Mutational study of a minibinder against a putative pterin-4-alpha-carbinolamine dehydratase

The target is the putative pterin-4-alpha-carbinolamine dehydratase of Rhodopseudomonas palustris.

Target sequence: MVERLTGRERQQALQSIAGWREVEGRDAIARSFVFTDFNEAFGFMTRVALVAEKADHHPEWRNVYKTVEVVLTTHDAGGVTRRDIDLAAAMNAIAGQFGVA

Starting binder sequence: GEITPEEDLSNYTEEEKEQVRKIAKEHPKEFELVLKVQAKSLNKGKLKAEELRIEKDGIIVRFKRI

Modelled complex:
């Protein structure tokens, strides 16, 4: 069972994922990724989708052309868990391959 | 709040629309994978993609509350 992150463990986990912010009014984290064009955004989403399917953990995301807005949370745990942190880190790494820090 | 999609590719430039159409035509399985993940995300938000299709202007997605 994966549990909701709290306290110091949560603070340390959030420090490990640059660019992500806590969502106001919800136990969730969010980040926007802006790419050069749709080709890059599509490449990012495709690679993230493969990771998400393998992990059986999926982002809440929205794409408008070159922008991908993401929210991560674990519904079964009622908030942000290690699974969300791991997927956020994977997204950062994939985005970095497109030059997005 | 309630999420209502107002996204319509008619707001993109012609160059942007052509890029989307080209990618969807050339990479149909990857395009389906991305849309499948988006549909799963919408389901967790109590929305379901009712209609997904590729049109002359790009992708049109409609949602309904489930």
């Amino acid at each position: 069972m994966v549990e909701r992150l709290t306290g110091r463990e949560r603070q340390q986990a959030l420090q490990s994922i640059a660019g992500w912010r806590e969502v106001e009014g919800r136990d969730a984290i969010a980040r926007s990724f802006v790419f050069t064009d749709f080709n890059e955004a599509f490449g990012f989403m495709t690679r993230v989708a493969l990771v998400a399917e393998k992990a059986d953990h999926h982002p809440e995301w929205r794409n408008v052309y070159k922008t991908v807005e993401v929210v991560l949370t674990t519904h079964d745990a009622g908030g942000v868990t290690r699974r969300d942190i791991d997927l956020a880190a994977a997204m950062n790494a994939i985005a970095g391959q497109f030059g997005v820090a | 709040g309630e999420i209502t999609p107002e996204e319509d590719l008619s707001n993109y430039t012609e160059e942007e629309k052509e890029q989307v159409r080209k990618i969807a035509k050339e990479h149909p399985k990857e395009f389906e994978l991305v849309l499948k993940v988006q549909a799963k995300s919408l389901n967790k938000g109590k929305l379901k993609a009712e209609e997904l299709r590729i049109e002359k202007d790009g992708i049109i997605v409609r949602f309904k509350r489930i």

All structures, and all effects of mutations on binding, are computed rather than measured.

The first candidate carries Y12F in a loop, V20I in helix 1, and V34F and Q38V in helix 2. Predicted binding is unchanged and remains poor. Neither design can be placed reliably on the target, so there are no contacts to compare, and the starting sequence remains the baseline.

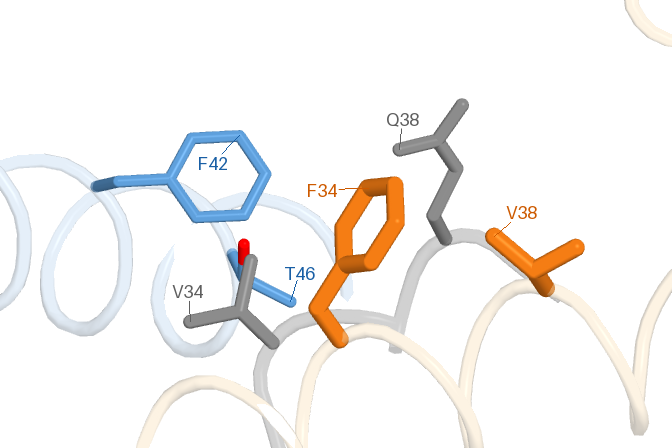
V34F and Q38V near target F42 and T46, with the old binder laid onto the new pose; old side chains are gray, new ones orange and target residues blue. Each close-up shows one of several predicted models, with close polar atoms joined by dashes; a bond that most other predictions lack is treated as absent in the text.

The second candidate pairs E7F in strand 1 with the loop mutation N11G, for a large predicted gain. The binder now takes a defined position, with F7 against target F38, F42 and N63, while G11 only grazes target V64. An aromatic ring plausibly suits this phenylalanine patch better than a carboxylate, although glycine may also help by freeing the loop. Both mutations enter the baseline.

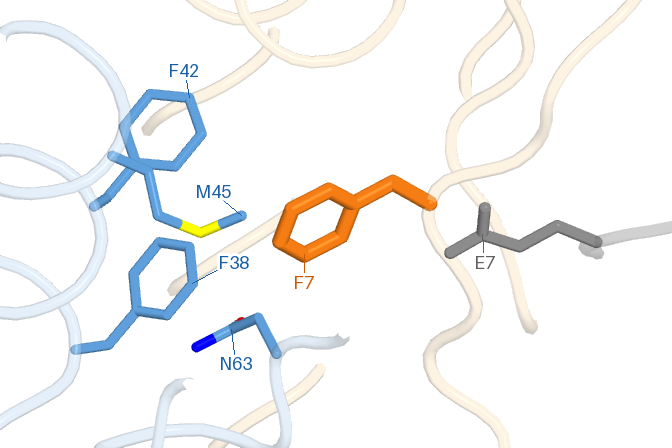
E7F beside target F38, F42, M45 and N63, with the old binder laid onto the new pose.

Combining N43I in a loop with A49V in strand 2 is predicted to be harmless, but brings no clear benefit. Neither position holds a lasting contact with the target before or after, and the baseline is kept.

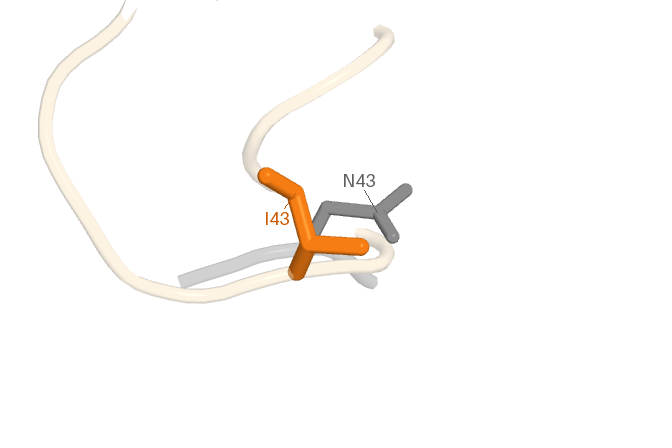
N43I, with no target residue close enough to be drawn.

The fourth candidate introduces S10K and H27N in loops and E32A and Q38S in helix 2. It is predicted to stabilize the complex. N27 rests on target F42, where histidine had no stable contact, and S38 hydrogen-bonds to target W61, which glutamine only brushed. Positions 10 and 32 stay off the interface. Binder Q19 gains contact with target Y65, and binder I23 with target N39 and F42, although binder Y12 stops hydrogen-bonding to target N63. The smaller polar side chains may let the binder settle closer, but their effects are not isolated. All four mutations are carried forward.

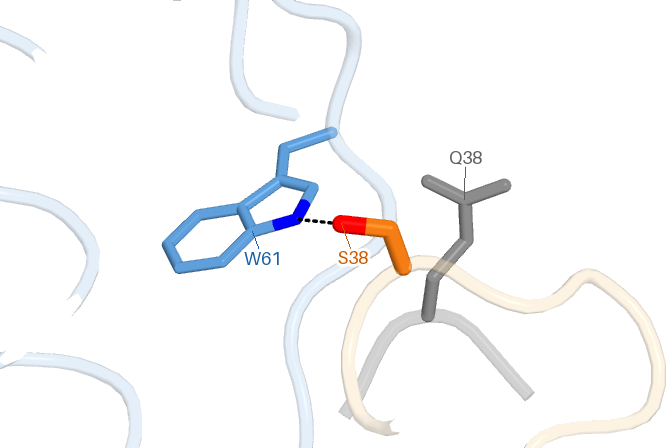
Q38S beside target W61.

D8E in strand 1, Y12F in its loop, and L33T and V34F in helix 2 together give a large predicted loss, and no reliable pose remains. In the baseline, Y12 hydrogen-bonds to the backbone of target Y65, L33 covers target A49 and L50, and V34 fits against target F42, M45 and T46. Removing the hydroxyl, putting a polar group on a nonpolar patch, or crowding the valine site could each be responsible.

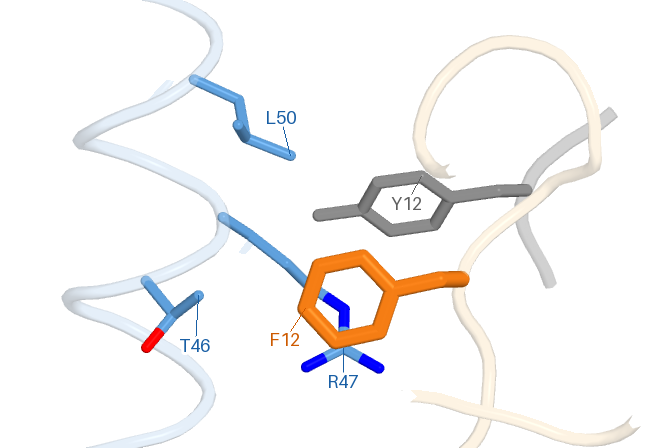
Y12F with target T46, R47 and L50, the old binder laid onto the new pose.

The sixth candidate has E30A and K36E in helix 2, V61Y in strand 3 and I66L at the C terminus. It is predicted to be very harmful, leaving the binder's placement uncertain. Baseline E30 lies against target F42 and T46, and K36 forms a salt bridge with target E53, whereas V61 and I66 have no stable partner there. Alanine would shorten the reach of position 30, and glutamate at 36 would probably repel target E53.

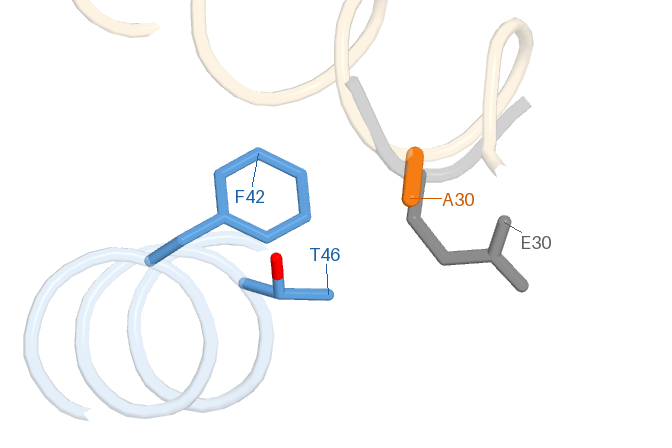
E30A beside target F42 and T46.

With I3L in strand 1 and A49V in strand 2, predicted binding is reduced. Neither site engages the target in either form. Binder S41 gains contact with target H58 and P59, while binder N27 and V34 leave target F42, so any effect appears indirect.

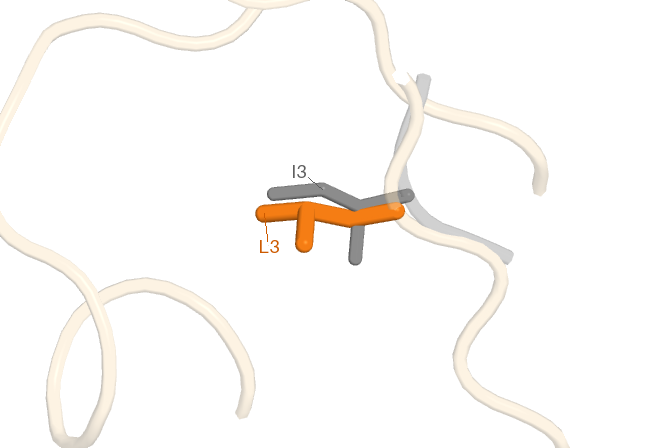
I3L, with the old binder laid onto the new pose and no target residue near enough to draw.

The eighth candidate, Y12F with L33I, is predicted to diminish binding sharply. F12 still lies on target V64 and Y65 but lacks the hydroxyl that bonded to the Y65 backbone. I33 only skims target A49 and L50, perhaps because its branch near the backbone fits less well than the shape of leucine. Either loss could matter, conservative as both mutations look.

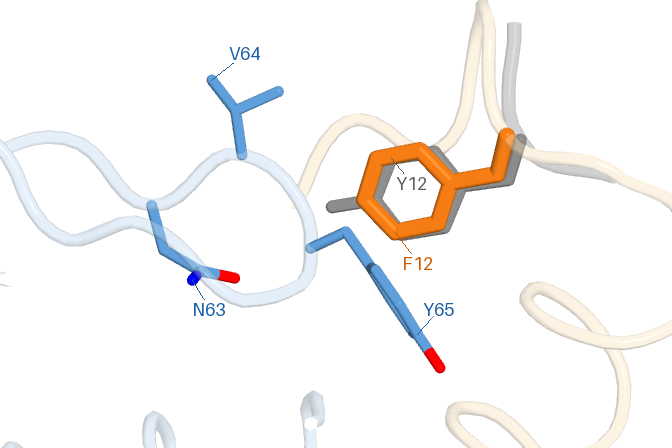
Y12F beside target N63, V64 and Y65.

The ninth candidate combines Y12I, V20M, L33T and, also in helix 2, F31L. It is predicted to destabilize the complex greatly and yields no dependable pose. In the baseline, V20 touches target F38, and F31 meets target F38 and F42. The mutations may disturb this aromatic cluster, besides removing the tyrosine hydroxyl at 12 and the nonpolar cover at 33.

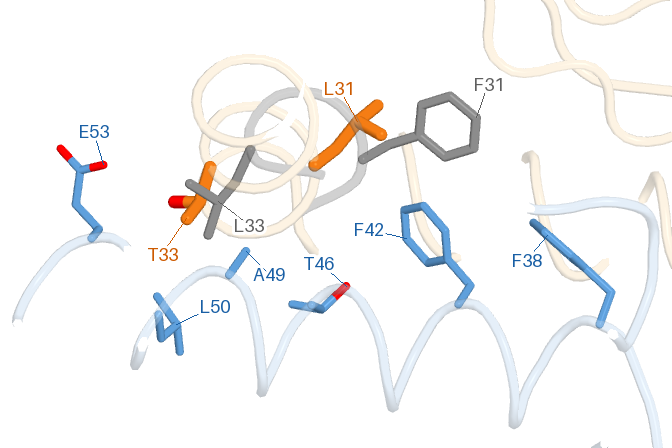
L33T and F31L with target F38, F42, A49 and L50.

Y12F, V34F and V37I, with I60T in strand 3, bring a large predicted loss, and the binder cannot be positioned with confidence. Baseline V37, in helix 2, nestles among target A49, H58, P59 and W61, while I60 makes no lasting target contact. Enlarging both valines may overfill the interface, though the missing Y12 hydroxyl or a less stable fold could contribute.

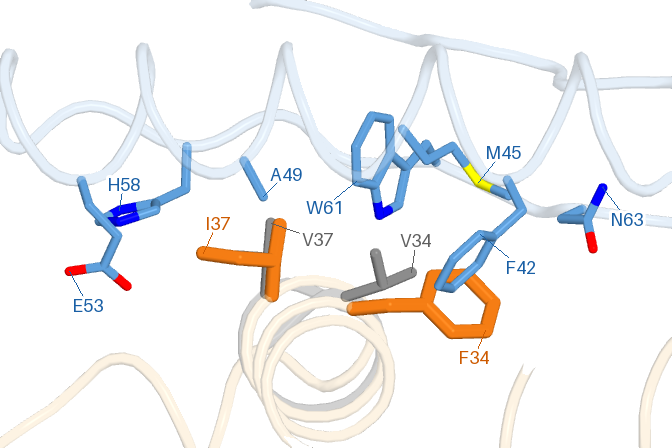
V37I and V34F with target F42, M45, A49, H58 and W61.

P5V in strand 1 with A49V leaves predicted binding essentially unchanged. Both sites stay clear of the target. A salt bridge appears between binder K44 and target D76, possibly offsetting lost packing on target F42 and Y65. The baseline stands.

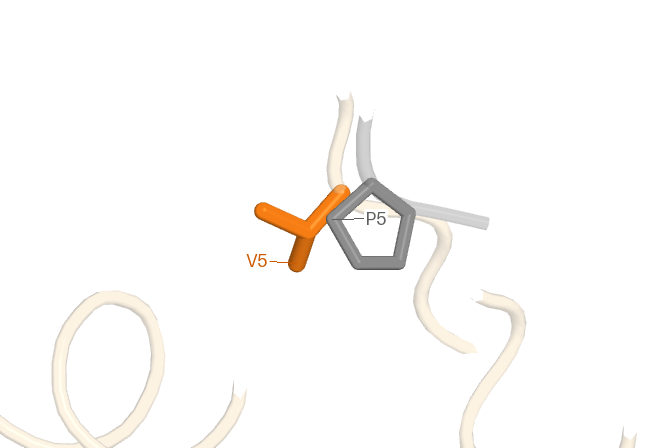
P5V, with no target residue within drawing range.

The twelfth candidate, E16Y in helix 1 with V37Y, is predicted to be strongly harmful. Y16 keeps the glutamate's contact with target Y65, bonds to its backbone and reaches target F38. Y37 retains the valine's partners and adds target A52 and E53, hydrogen-bonding to the latter. However, binder Y12 loses its hold on target Y65, and binder Q19 its hydrogen bond to that residue. The bulky rings may win their contacts by displacing more valuable ones.

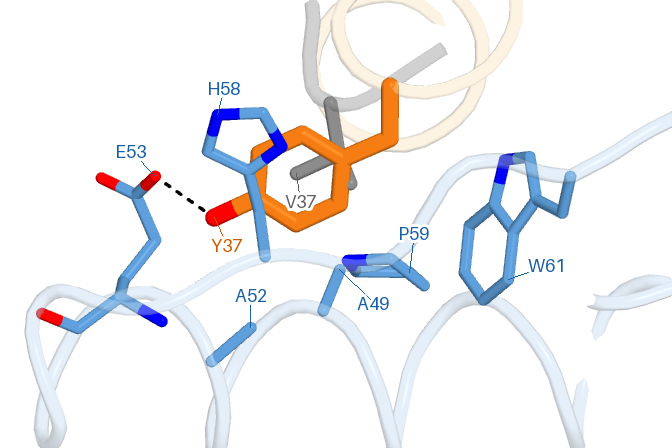
V37Y among target A49, A52, E53, H58, P59 and W61.

The loop mutations N27H and D57N greatly reduce predicted binding. The restored histidine gives up the asparagine's contact with target F42, and binder F7 slips off target F38. Position 57 has no stable target contact either way, which points toward position 27 without excluding a role for D57N.

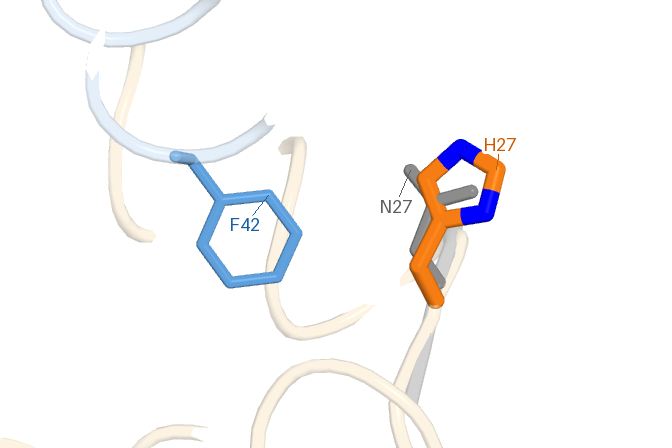
N27H beside target F42.

The fourteenth candidate joins P5V and N43I, and is predicted to boost binding. Neither position steadily touches the target before or after, so the contacts do not explain the gain. Each mutation previously made little difference when paired with A49V, and neither can be credited alone. Both join the baseline.

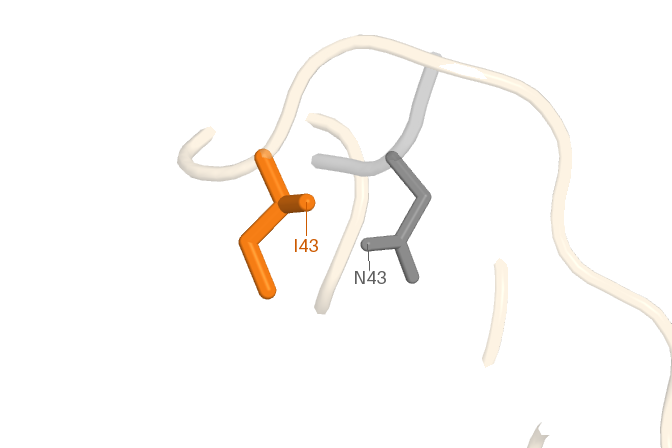
N43I, with no target residue near enough to appear.

V34F, V37I, S38R and K40N, all in helix 2, are predicted to diminish binding severely. F34 leaves target T46 and reaches target F38 and N63, while I37 loses target H58 and P59. R38 trades the serine's hydrogen bond to target W61 for contact with target M45. N40 bonds to target H58 but cannot keep the lysine's salt bridge to target E53. Added bulk and lost charge plausibly shift the helix from its seat.

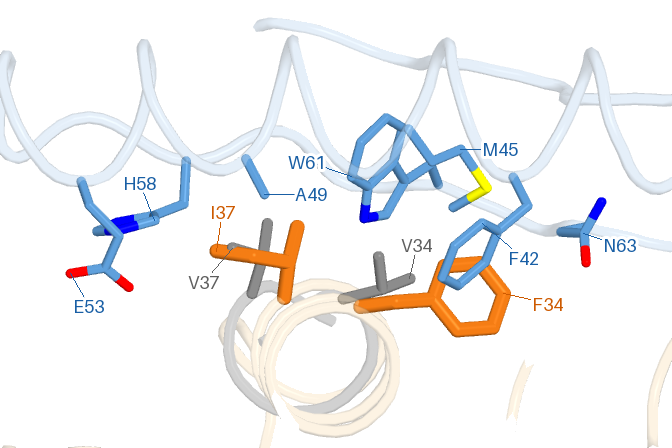
V37I and V34F with target F42, M45, A49, E53, W61 and N63.

Pairing V37I with S41G, also in helix 2, gives a predicted loss. I37 exchanges target H58 for E53, glycine gives up the serine's contact with target E60, and binder K40 loses its salt bridge to target E53. Isoleucine may intrude on that bridge, and glycine may loosen the helix.

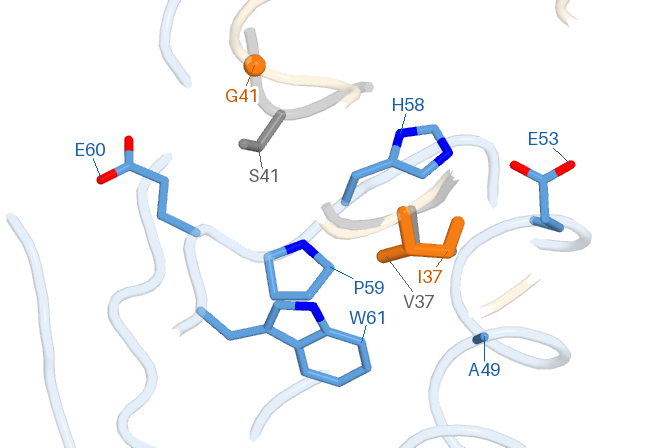
V37I and S41G with target E53, H58, P59, E60 and W61.

The best design overall is the fourteenth candidate, which carries P5V, E7F, S10K, N11G, H27N, E32A, Q38S and N43I. Its predicted binding is greatly improved over the start, and its interface is modelled with confidence.

Final binder sequence: GEITVEFDLKGYTEEEKEQVRKIAKENPKEFALVLKVSAKSLIKGKLKAEELRIEKDGIIVRFKRI

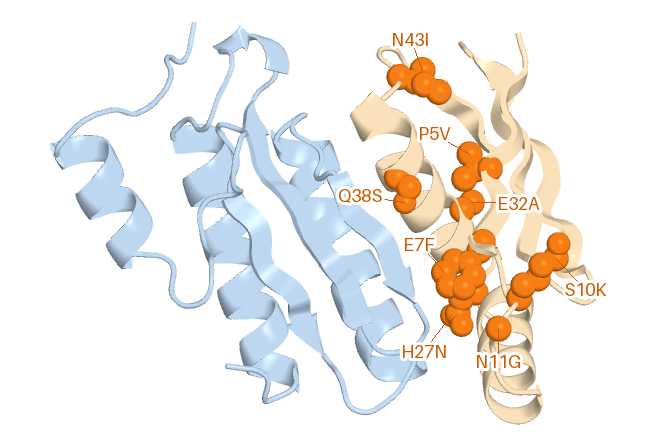
The whole final complex, with the target pale blue, the binder pale orange and side chains that differ from the start as orange spheres.

The predictions favor a binder that covers target F38 and F42 with aromatic and aliphatic side chains, here F7, V20, I23 and F31, bordered by N27 and E30. Along helix 2 they favor leucine at 33 against target A49 and L50, compact valines at 34 and 37, and a small hydrogen-bonding residue at 38 facing target W61. Binder lysines complement the acidic sites, K36 and K40 at target E53 and K44 at target D76. Target Y65 is held by binder E16 and Q19 and by a tyrosine at 12 that bonds to its backbone.

Because the mutations come in groups, what to avoid is inferred. The predictions disfavor designs that enlarge binder positions 34 or 37, replace Y12 or L33, return histidine to 27, or remove the positive charges facing target E53. Extra contacts bring no assured predicted gain when they displace those already in place.